Researcher: What is the target, and where does the binder sit?

Modeller: It is a JmjC domain-containing protein, possibly just one domain of it. The site combines an N-terminal strand, neighbouring strands and a short helical stretch. The structures and binding changes are all computed, not measured: each outcome reflects how a structure prediction model rates that variant's interface.

Researcher: The target sequence is: MKQIEMQTDGFYRIIPMKEFRRTPGVEFHIMTKDTIPRIDGVDRVIHETDALSPGSIGDIARPWYMHRHQDDNLLVLSGKRTVDIYHRPTKQMLSFEATRDEIKMNGETVYSEPAILVWPRGVFHRIKSGKEGSASLNLATRYEGFDIKTNFSIYDLNIETGEYREIRRGDLDQR

The starting minibinder is: GYFAVTIRRGTKSPAEYKRLIRIVLRQMREQAANLRKQVAEAARNGDPNAEELKQYLKDTEEQIQELEEELRSLS

The two are predicted to dock like this:
């Protein structure tokens, strides 16, 4: 497992990127080929100021995504993303902040270089961007059973009990 | 186990590595306390998930012990 500096199996990984080139005003970082098993999709994701993903639904202010058949590998390129993740079997929640150069876990810096924040299939997640918005790439790994119509379904989740229900099917927001 | 934790030193200085281990230990101790409460509640309620929760707790406690030993070995 090259470049993996921090992980909890079934919950999250932090994959550092290696500095490759640095010249005045320009820096390149790379990820070695085998740190993400397979990239089946690449999403360009732009958040405006204070954006929520997913957004509110009815009286549920901060609902959740959960992908049954996709891992998310998040690379933030600008701005700040606060990513809450929840491991349902242990009812554990962590809050990460990711920028282009730093990852914090529950408010404490755990990595101060460019890195990819990863959560595997089954992990509930919700994201908020800061006042400057944010830009990222999501590098998706997809497994048998993947269905684009439901991959982005939105859930109400009780973090105390682990009970959850689908409140909006993903394809309702898709073109 | 179910819930294995891995921290690699990489290019971190000894001080940075110790700091990271301490951050992770704090989080894992909080999770162990949370799991102990869940195991107790599951036992009282006859929850079929009780044995899975016990295994998560055992794994978490073992990882805490391993990280504590790692931290001591770095002094």
């Amino acid at each position: 497992m090259k470049q993996i500096e921090m992980q909890t199996d079934g919950f999250y990984r932090i994959i550092p990127m290696k500095e490759f080139r640095r010249t005045p005003g320009v820096e390149f970082h790379i990820m070695t080929k085998d740190t993400i098993p397979r990239i089946d999709g690449v999403d360009r994701v732009i958040h405006e100021t204070d954006a929520l993903s997913p957004g509110s639904i009815g009286d549920i202010a901060r609902p959740w995504y959960m992908h049954r058949h996709q891992d998310d590998n998040l690379l933030v390129l600008s701005g700040k993303r606060t990513v809450d993740i929840y491991h349902r079997p242990t009812k554990q929640m962590l809050s990460f902040e990711a920028t282009r150069d730093e990852i914090k876990m529950n408010g404490e810096t755990v990595y101060s270089e460019p890195a990819i924040l990863v959560w595997p299939r089954g992990v509930f997640h919700r994201i908020k961007s800061g006042k400057e918005g944010s830009a990222s790439l999501n590098l998706a790994t997809r497994y048998e059973g993947f269905d684009i119509k439901t991959n982005f379904s939105i859930y109400d989740l009780n973090i105390e009990t682990g009970e959850y229900r689908e409140i909006r099917r993903g394809d309702l927001d898709q073109r | 186990g179910y819930f294995a934790v891995t921290i690699r030193r990489g290019t971190k200085s000894p001080a940075e590595y110790k700091r990271l281990i301490r951050i992770v230990l704090r989080q894992m101790r909080e999770q162990a306390a949370n799991l102990r409460k869940q195991v107790a509640e599951a036992a009282r309620n006859g929850d079929p998930n009780a044995e899975e929760l016990k295994q998560y707790l055992k794994d978490t406690e073992e990882q805490i012990q391993e990280l504590e030993e790692e931290l001591r070995s770095l002094s």

How do they meet?

Modeller: The binder's strand and flanking loops pair with the backbone of target E5, Q7 and D9. Its first helix runs from target V110 across to T90, where Y56 of its second helix also rests.

Researcher: What do L20Y and Q31E do in the first helix?

Modeller: Predicted binding is sharply reduced, and the binder cannot be placed reliably. L20 lay against target V110, while Q31 hydrogen-bonded to target T90 and Q92. Either the extra bulk or the new charge could be responsible.

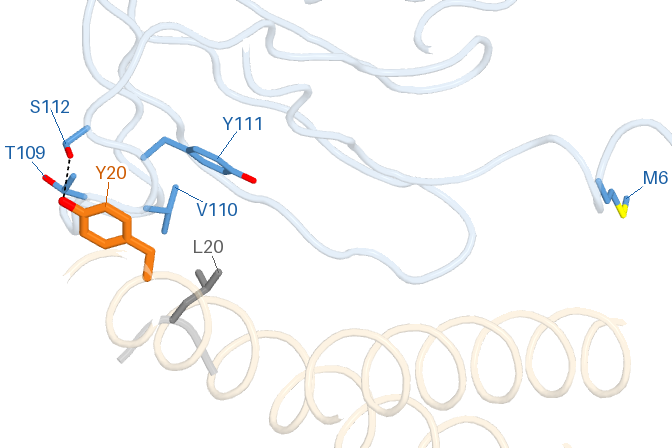
L20Y near target M6, V110 and Y111, with the old side chain gray, the new one orange and target residues blue. Only one of the repeated predictions is pictured each time, with dashes for its possible hydrogen bonds; only those that persist from model to model count as bonds in the text.

Researcher: And L35M, further along that helix?

Modeller: Predicted binding is unchanged. Methionine covers target T90 as leucine did, so either flexible or branched hydrophobic side chains can apparently serve. The working design keeps leucine.

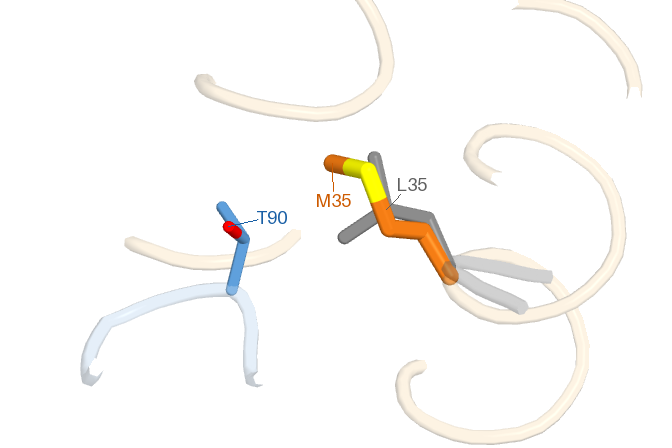
L35M beside target T90.

Researcher: What about Y56E in the second helix?

Modeller: It is predicted to impair binding severely. Tyrosine lay across target H87, P89 and T90, whereas glutamate only grazes T90, and binder L35 loses its hold there too. A charged group probably cannot replace the ring's broad surface.

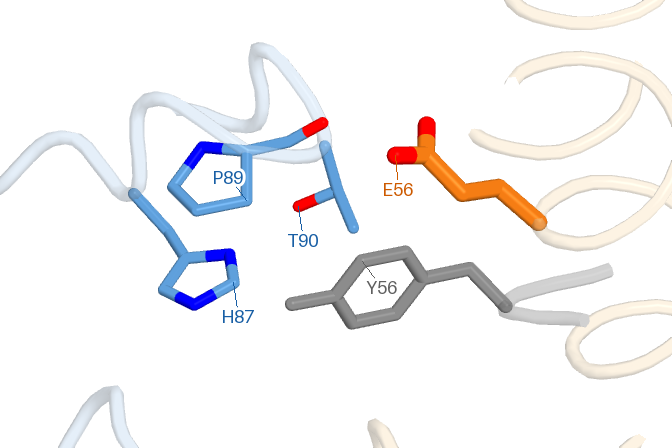
Y56E with target H87, P89 and T90.

Researcher: How does T6S fare in the strand?

Modeller: Predicted binding holds steady. Serine keeps both the backbone hydrogen bond and the packing with target Q7, so threonine's methyl seems dispensable. The replacement is not kept.

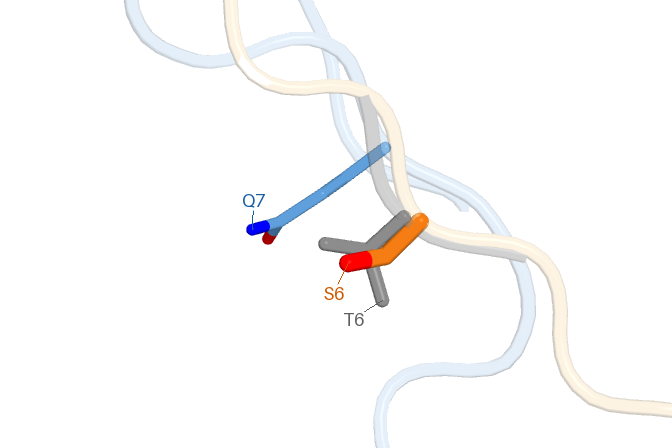
T6S beside target Q7.

Researcher: N34Q with L35R, in the first helix?

Modeller: Predicted binding is greatly reduced. Arginine trades leucine's packing on target T90 for a hydrogen bond to its backbone, and Q34 loses asparagine's faint touch on T90 and K91. Binder Q38 also lets go of both. Lost nonpolar cover is a plausible cause, though neither replacement is isolated.

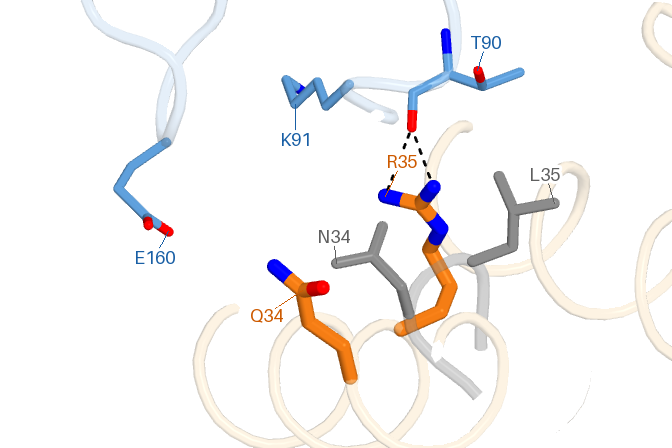
L35R and N34Q with target T90, K91 and E160.

Researcher: What does K12R do in the loop after the strand?

Modeller: It improves predicted binding and enters the working design. Arginine preserves the salt bridge to target E5 and adds a hydrogen bond to the backbone of target V110. Its branched guanidinium group likely lets it tie the two segments together.

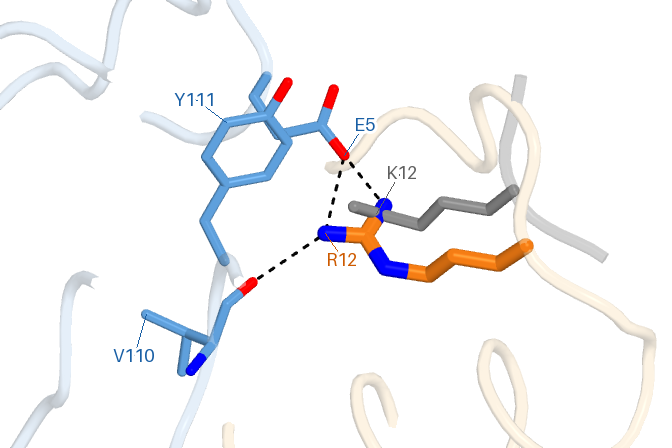
K12R with target E5, V110 and Y111.

Researcher: And F3L with R9I, on either side of the strand?

Modeller: The pair is predicted to impair binding. F3 reached target T8 and H87, but leucine reaches only T8. Position 9 has no lasting target contact either way. Losing H87 may matter, but an indirect effect of R9I is also possible.

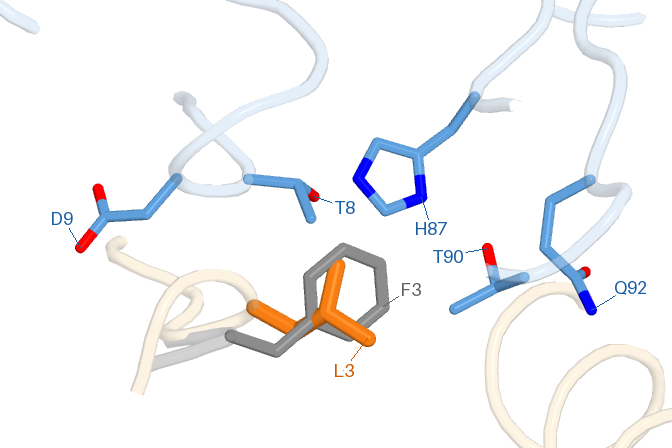
F3L near target T8, D9 and H87.

Researcher: V5Y in the strand, with R8N just beyond it?

Modeller: Predicted binding is unchanged, and neither is kept. Tyrosine only brushes target Q7 and T8, where valine sat firmly against T8. N8 retains the backbone hydrogen bond to target E5 and packs against it. Backbone pairing may matter more here than side-chain identity.

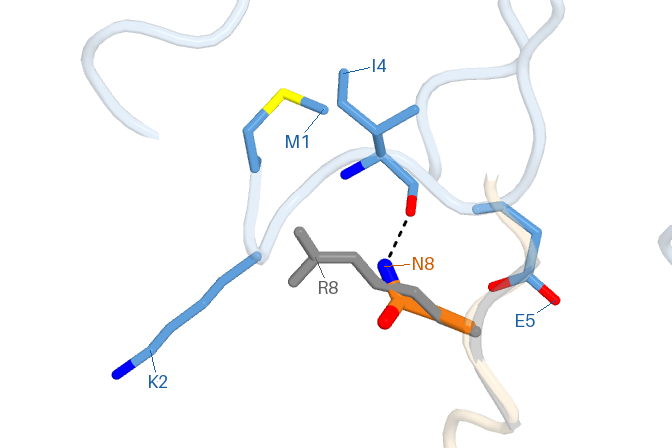
R8N near target I4 and E5.

Researcher: What about L35Y with Y56S, across the helices?

Modeller: Predicted binding falls steeply, leaving no trustworthy placement. Both original residues covered target T90. Serine removes the ring at 56, while tyrosine may crowd position 35; their effects cannot be separated.

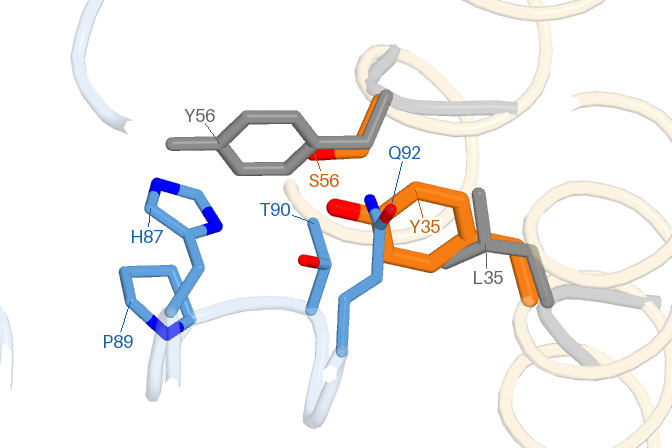
Y56S and L35Y, laid onto the earlier design's pose, with target H87, P89, T90 and Q92.

Researcher: And Y56L?

Modeller: Predicted binding is strongly reduced. Leucine touches target T90 but misses H87 and P89. Binder L35 also slips off T90, and Q38 loses its hydrogen bond there. Hydrophobicity alone seems insufficient; tyrosine may help brace this end of the interface.

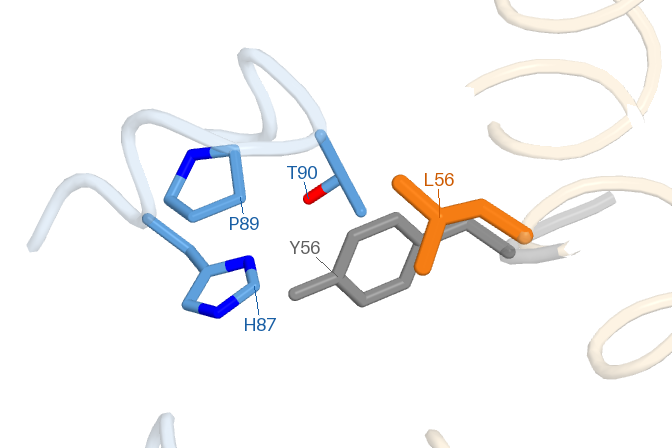
Y56L with target H87, P89 and T90.

Researcher: F3G near the N-terminus, with E30S in the first helix?

Modeller: Predicted binding is improved, and both join the working design. Glycine gives up the ring's contacts but forms a backbone hydrogen bond with target D9, while binder Y2 settles against target G10, F11 and H87. Position 30 makes no stable target contact before or after. Glycine's flexibility may permit this rearrangement, though E30S could contribute.

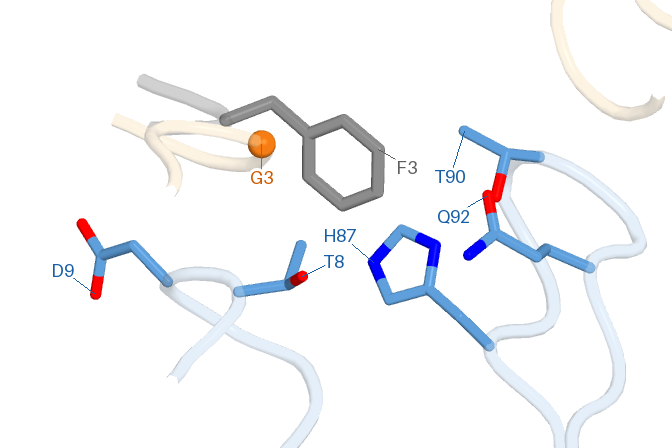
F3G near target T8, D9 and H87.

Researcher: What does Q31M do?

Modeller: It leaves predicted binding unchanged and is set aside. Methionine swaps a hydrogen bond to the backbone of target T90 for packing against T90, still touching Q92. Binder Q27 gains hydrogen bonds to target T8 and Y12, but Y2 loses its new contacts. Gains and losses may cancel.

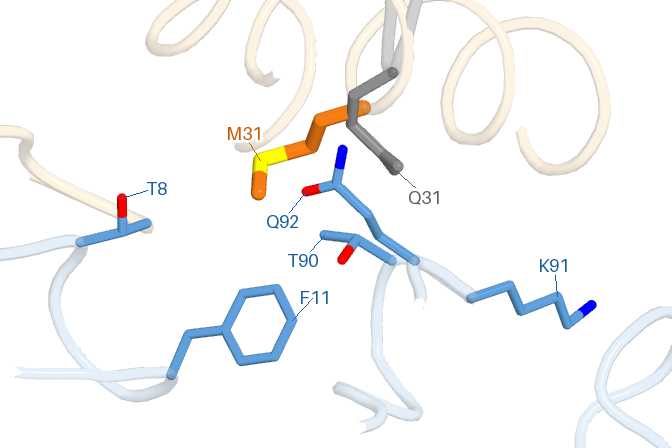
Q31M among target T8, F11, T90 and Q92.

Researcher: And N34S?

Modeller: Predicted binding stays level. Serine hydrogen-bonds to target Q92, where asparagine only skimmed T90 and K91. The added bond brings no evident benefit, so asparagine stays.

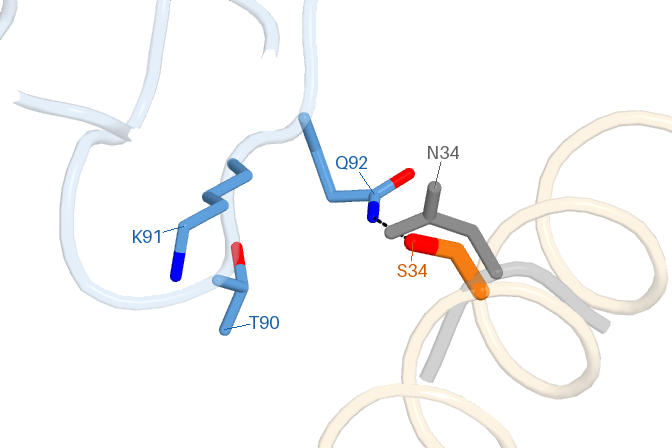
N34S with target T90, K91 and Q92.

Researcher: What about Q31M together with Q63N in the second helix?

Modeller: This pair is predicted to improve binding, and both are carried forward. M31 now reaches target F11 as well as T90 and Q92, with the same gains at binder Q27 and losses at Y2. Since Q31M alone was neutral, Q63N seems to matter in this combination. Yet neither residue at 63 holds the target, so the contacts don't explain how.

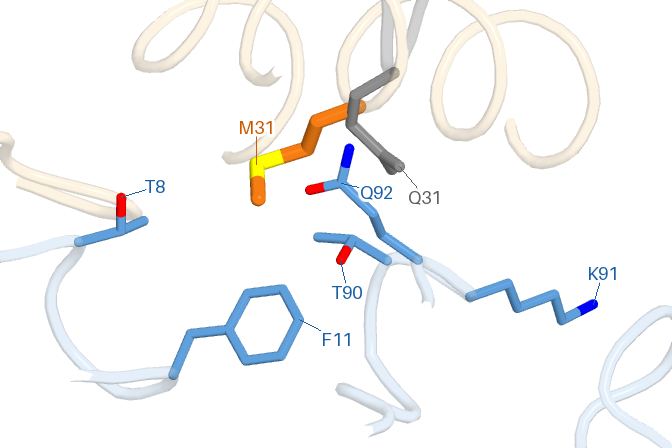
Q31M, in the variant with Q63N, among target F11, T90 and Q92.

Researcher: Q27F with L35V, both in the first helix?

Modeller: Predicted binding is heavily reduced. Phenylalanine keeps contact with target L94, but glutamine's hydrogen bonds to T8, Y12 and Q92 are gone. The shorter valine no longer holds target T90, and binder M31 loses F11 and T90. Either replacement could drive the drop.

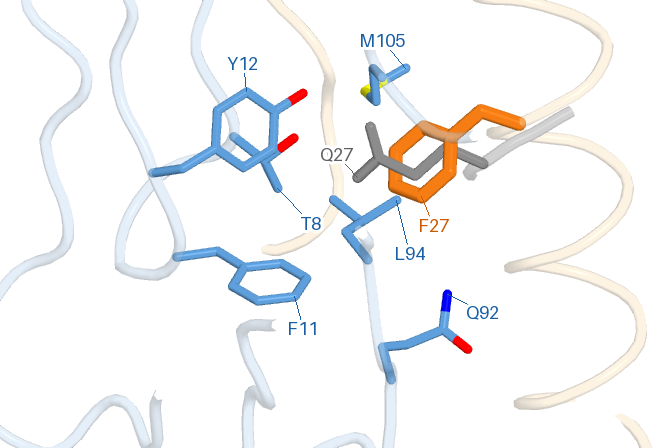
Q27F among target T8, Y12, Q92 and L94.

Researcher: How about M28Q with Q38M, in the same helix?

Modeller: Predicted binding is unchanged, so neither is adopted. Q28 grazes target T8, where methionine had no regular contact. M38 gives up a hydrogen bond to the backbone of target P89 and lies against T90 as well as K91.

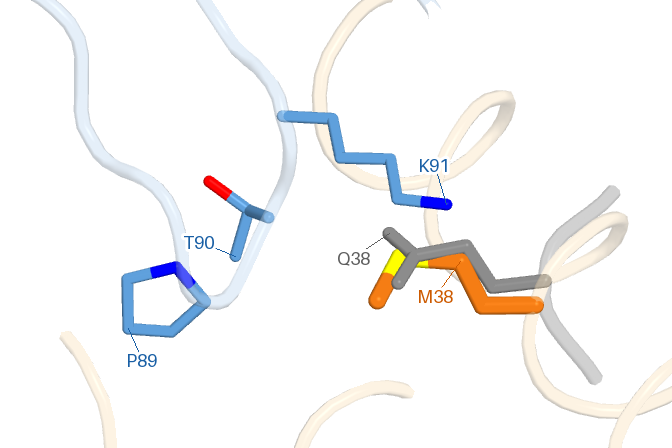
Q38M, in the variant with M28Q, beside target P89, T90 and K91.

Researcher: And Q38M alone?

Modeller: Again predicted binding does not shift. The same exchange of hydrogen bond for packing appears to be an even trade, which suggests M28Q had little effect either. Glutamine remains.

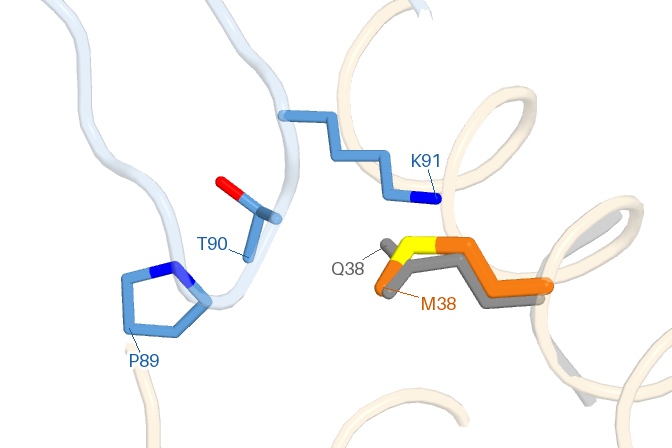
Q38M alone beside target P89, T90 and K91.

Researcher: What do N34D and Y56F do?

Modeller: They reduce predicted binding and are not kept. In the working design, N34 now hydrogen-bonds to the backbone of target T90 and K91; aspartate, whose charged side chain cannot donate such bonds, bonds to Q92 instead. F56 spans target H87, P89 and T90, where tyrosine now holds only T90. But binder Q27 loses target T8 and Y12. The lost polar contacts may outweigh the added packing, though neither replacement can be singled out.

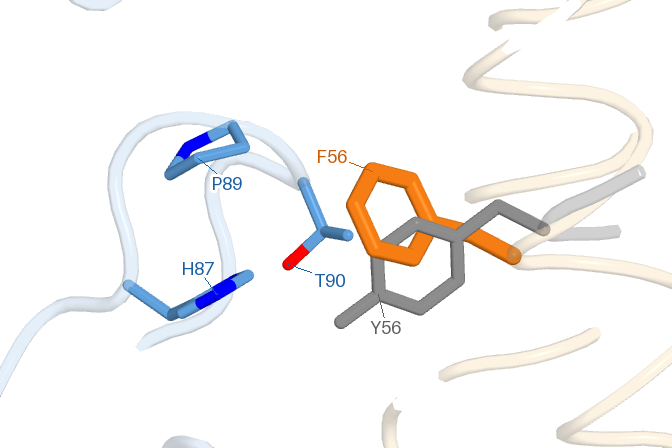
Y56F with target H87, P89 and T90.

Researcher: Which design is best overall?

Modeller: The one carrying F3G, K12R, E30S, Q31M and Q63N. Its predicted binding is greatly improved over the start, and its interface is modelled confidently.

Its sequence is: GYGAVTIRRGTRSPAEYKRLIRIVLRQMRSMAANLRKQVAEAARNGDPNAEELKQYLKDTEENIQELEEELRSLS

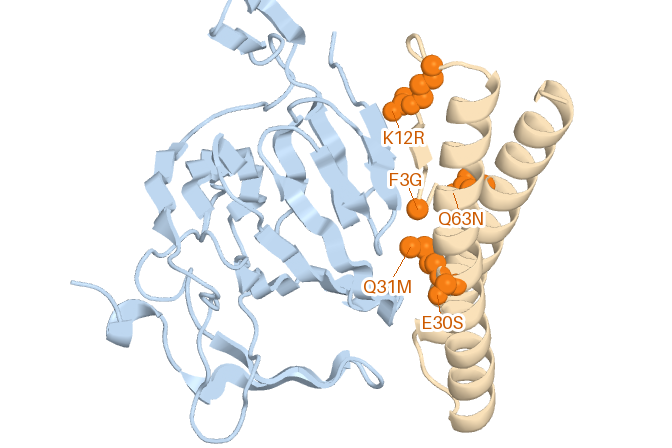
The whole final complex, with the target pale blue, the binder pale orange and side chains that differ from the start as orange spheres.

Researcher: So what does this target want from a binder?

Modeller: The predictions favor backbone pairing from binder positions 4, 6 and 8 to target D9, Q7 and E5, with some freedom in side chains. They favor arginine at 12, linking target E5 and V110, a gain shown by a single replacement.

Along the first helix, the best model has hydrophobic L20, I23 and V24 over target M6 and V110, with R19 bonding to target T109 and R26 pairing with target E108. Binder Q27 supplies hydrogen bonds to target T8 and Y12.

Around target T90, the predictions favor tyrosine at 56 and leucine or methionine at 35. Positions 31 and 38 accept glutamine or methionine, and 34 accepts asparagine or serine. Avoid glutamate or leucine at 56, each very costly to predicted binding. Be wary of L20Y, Q31E, Q27F, N34D, Y56S, and arginine, tyrosine or valine at 35, although these lowered predicted binding only as parts of pairs.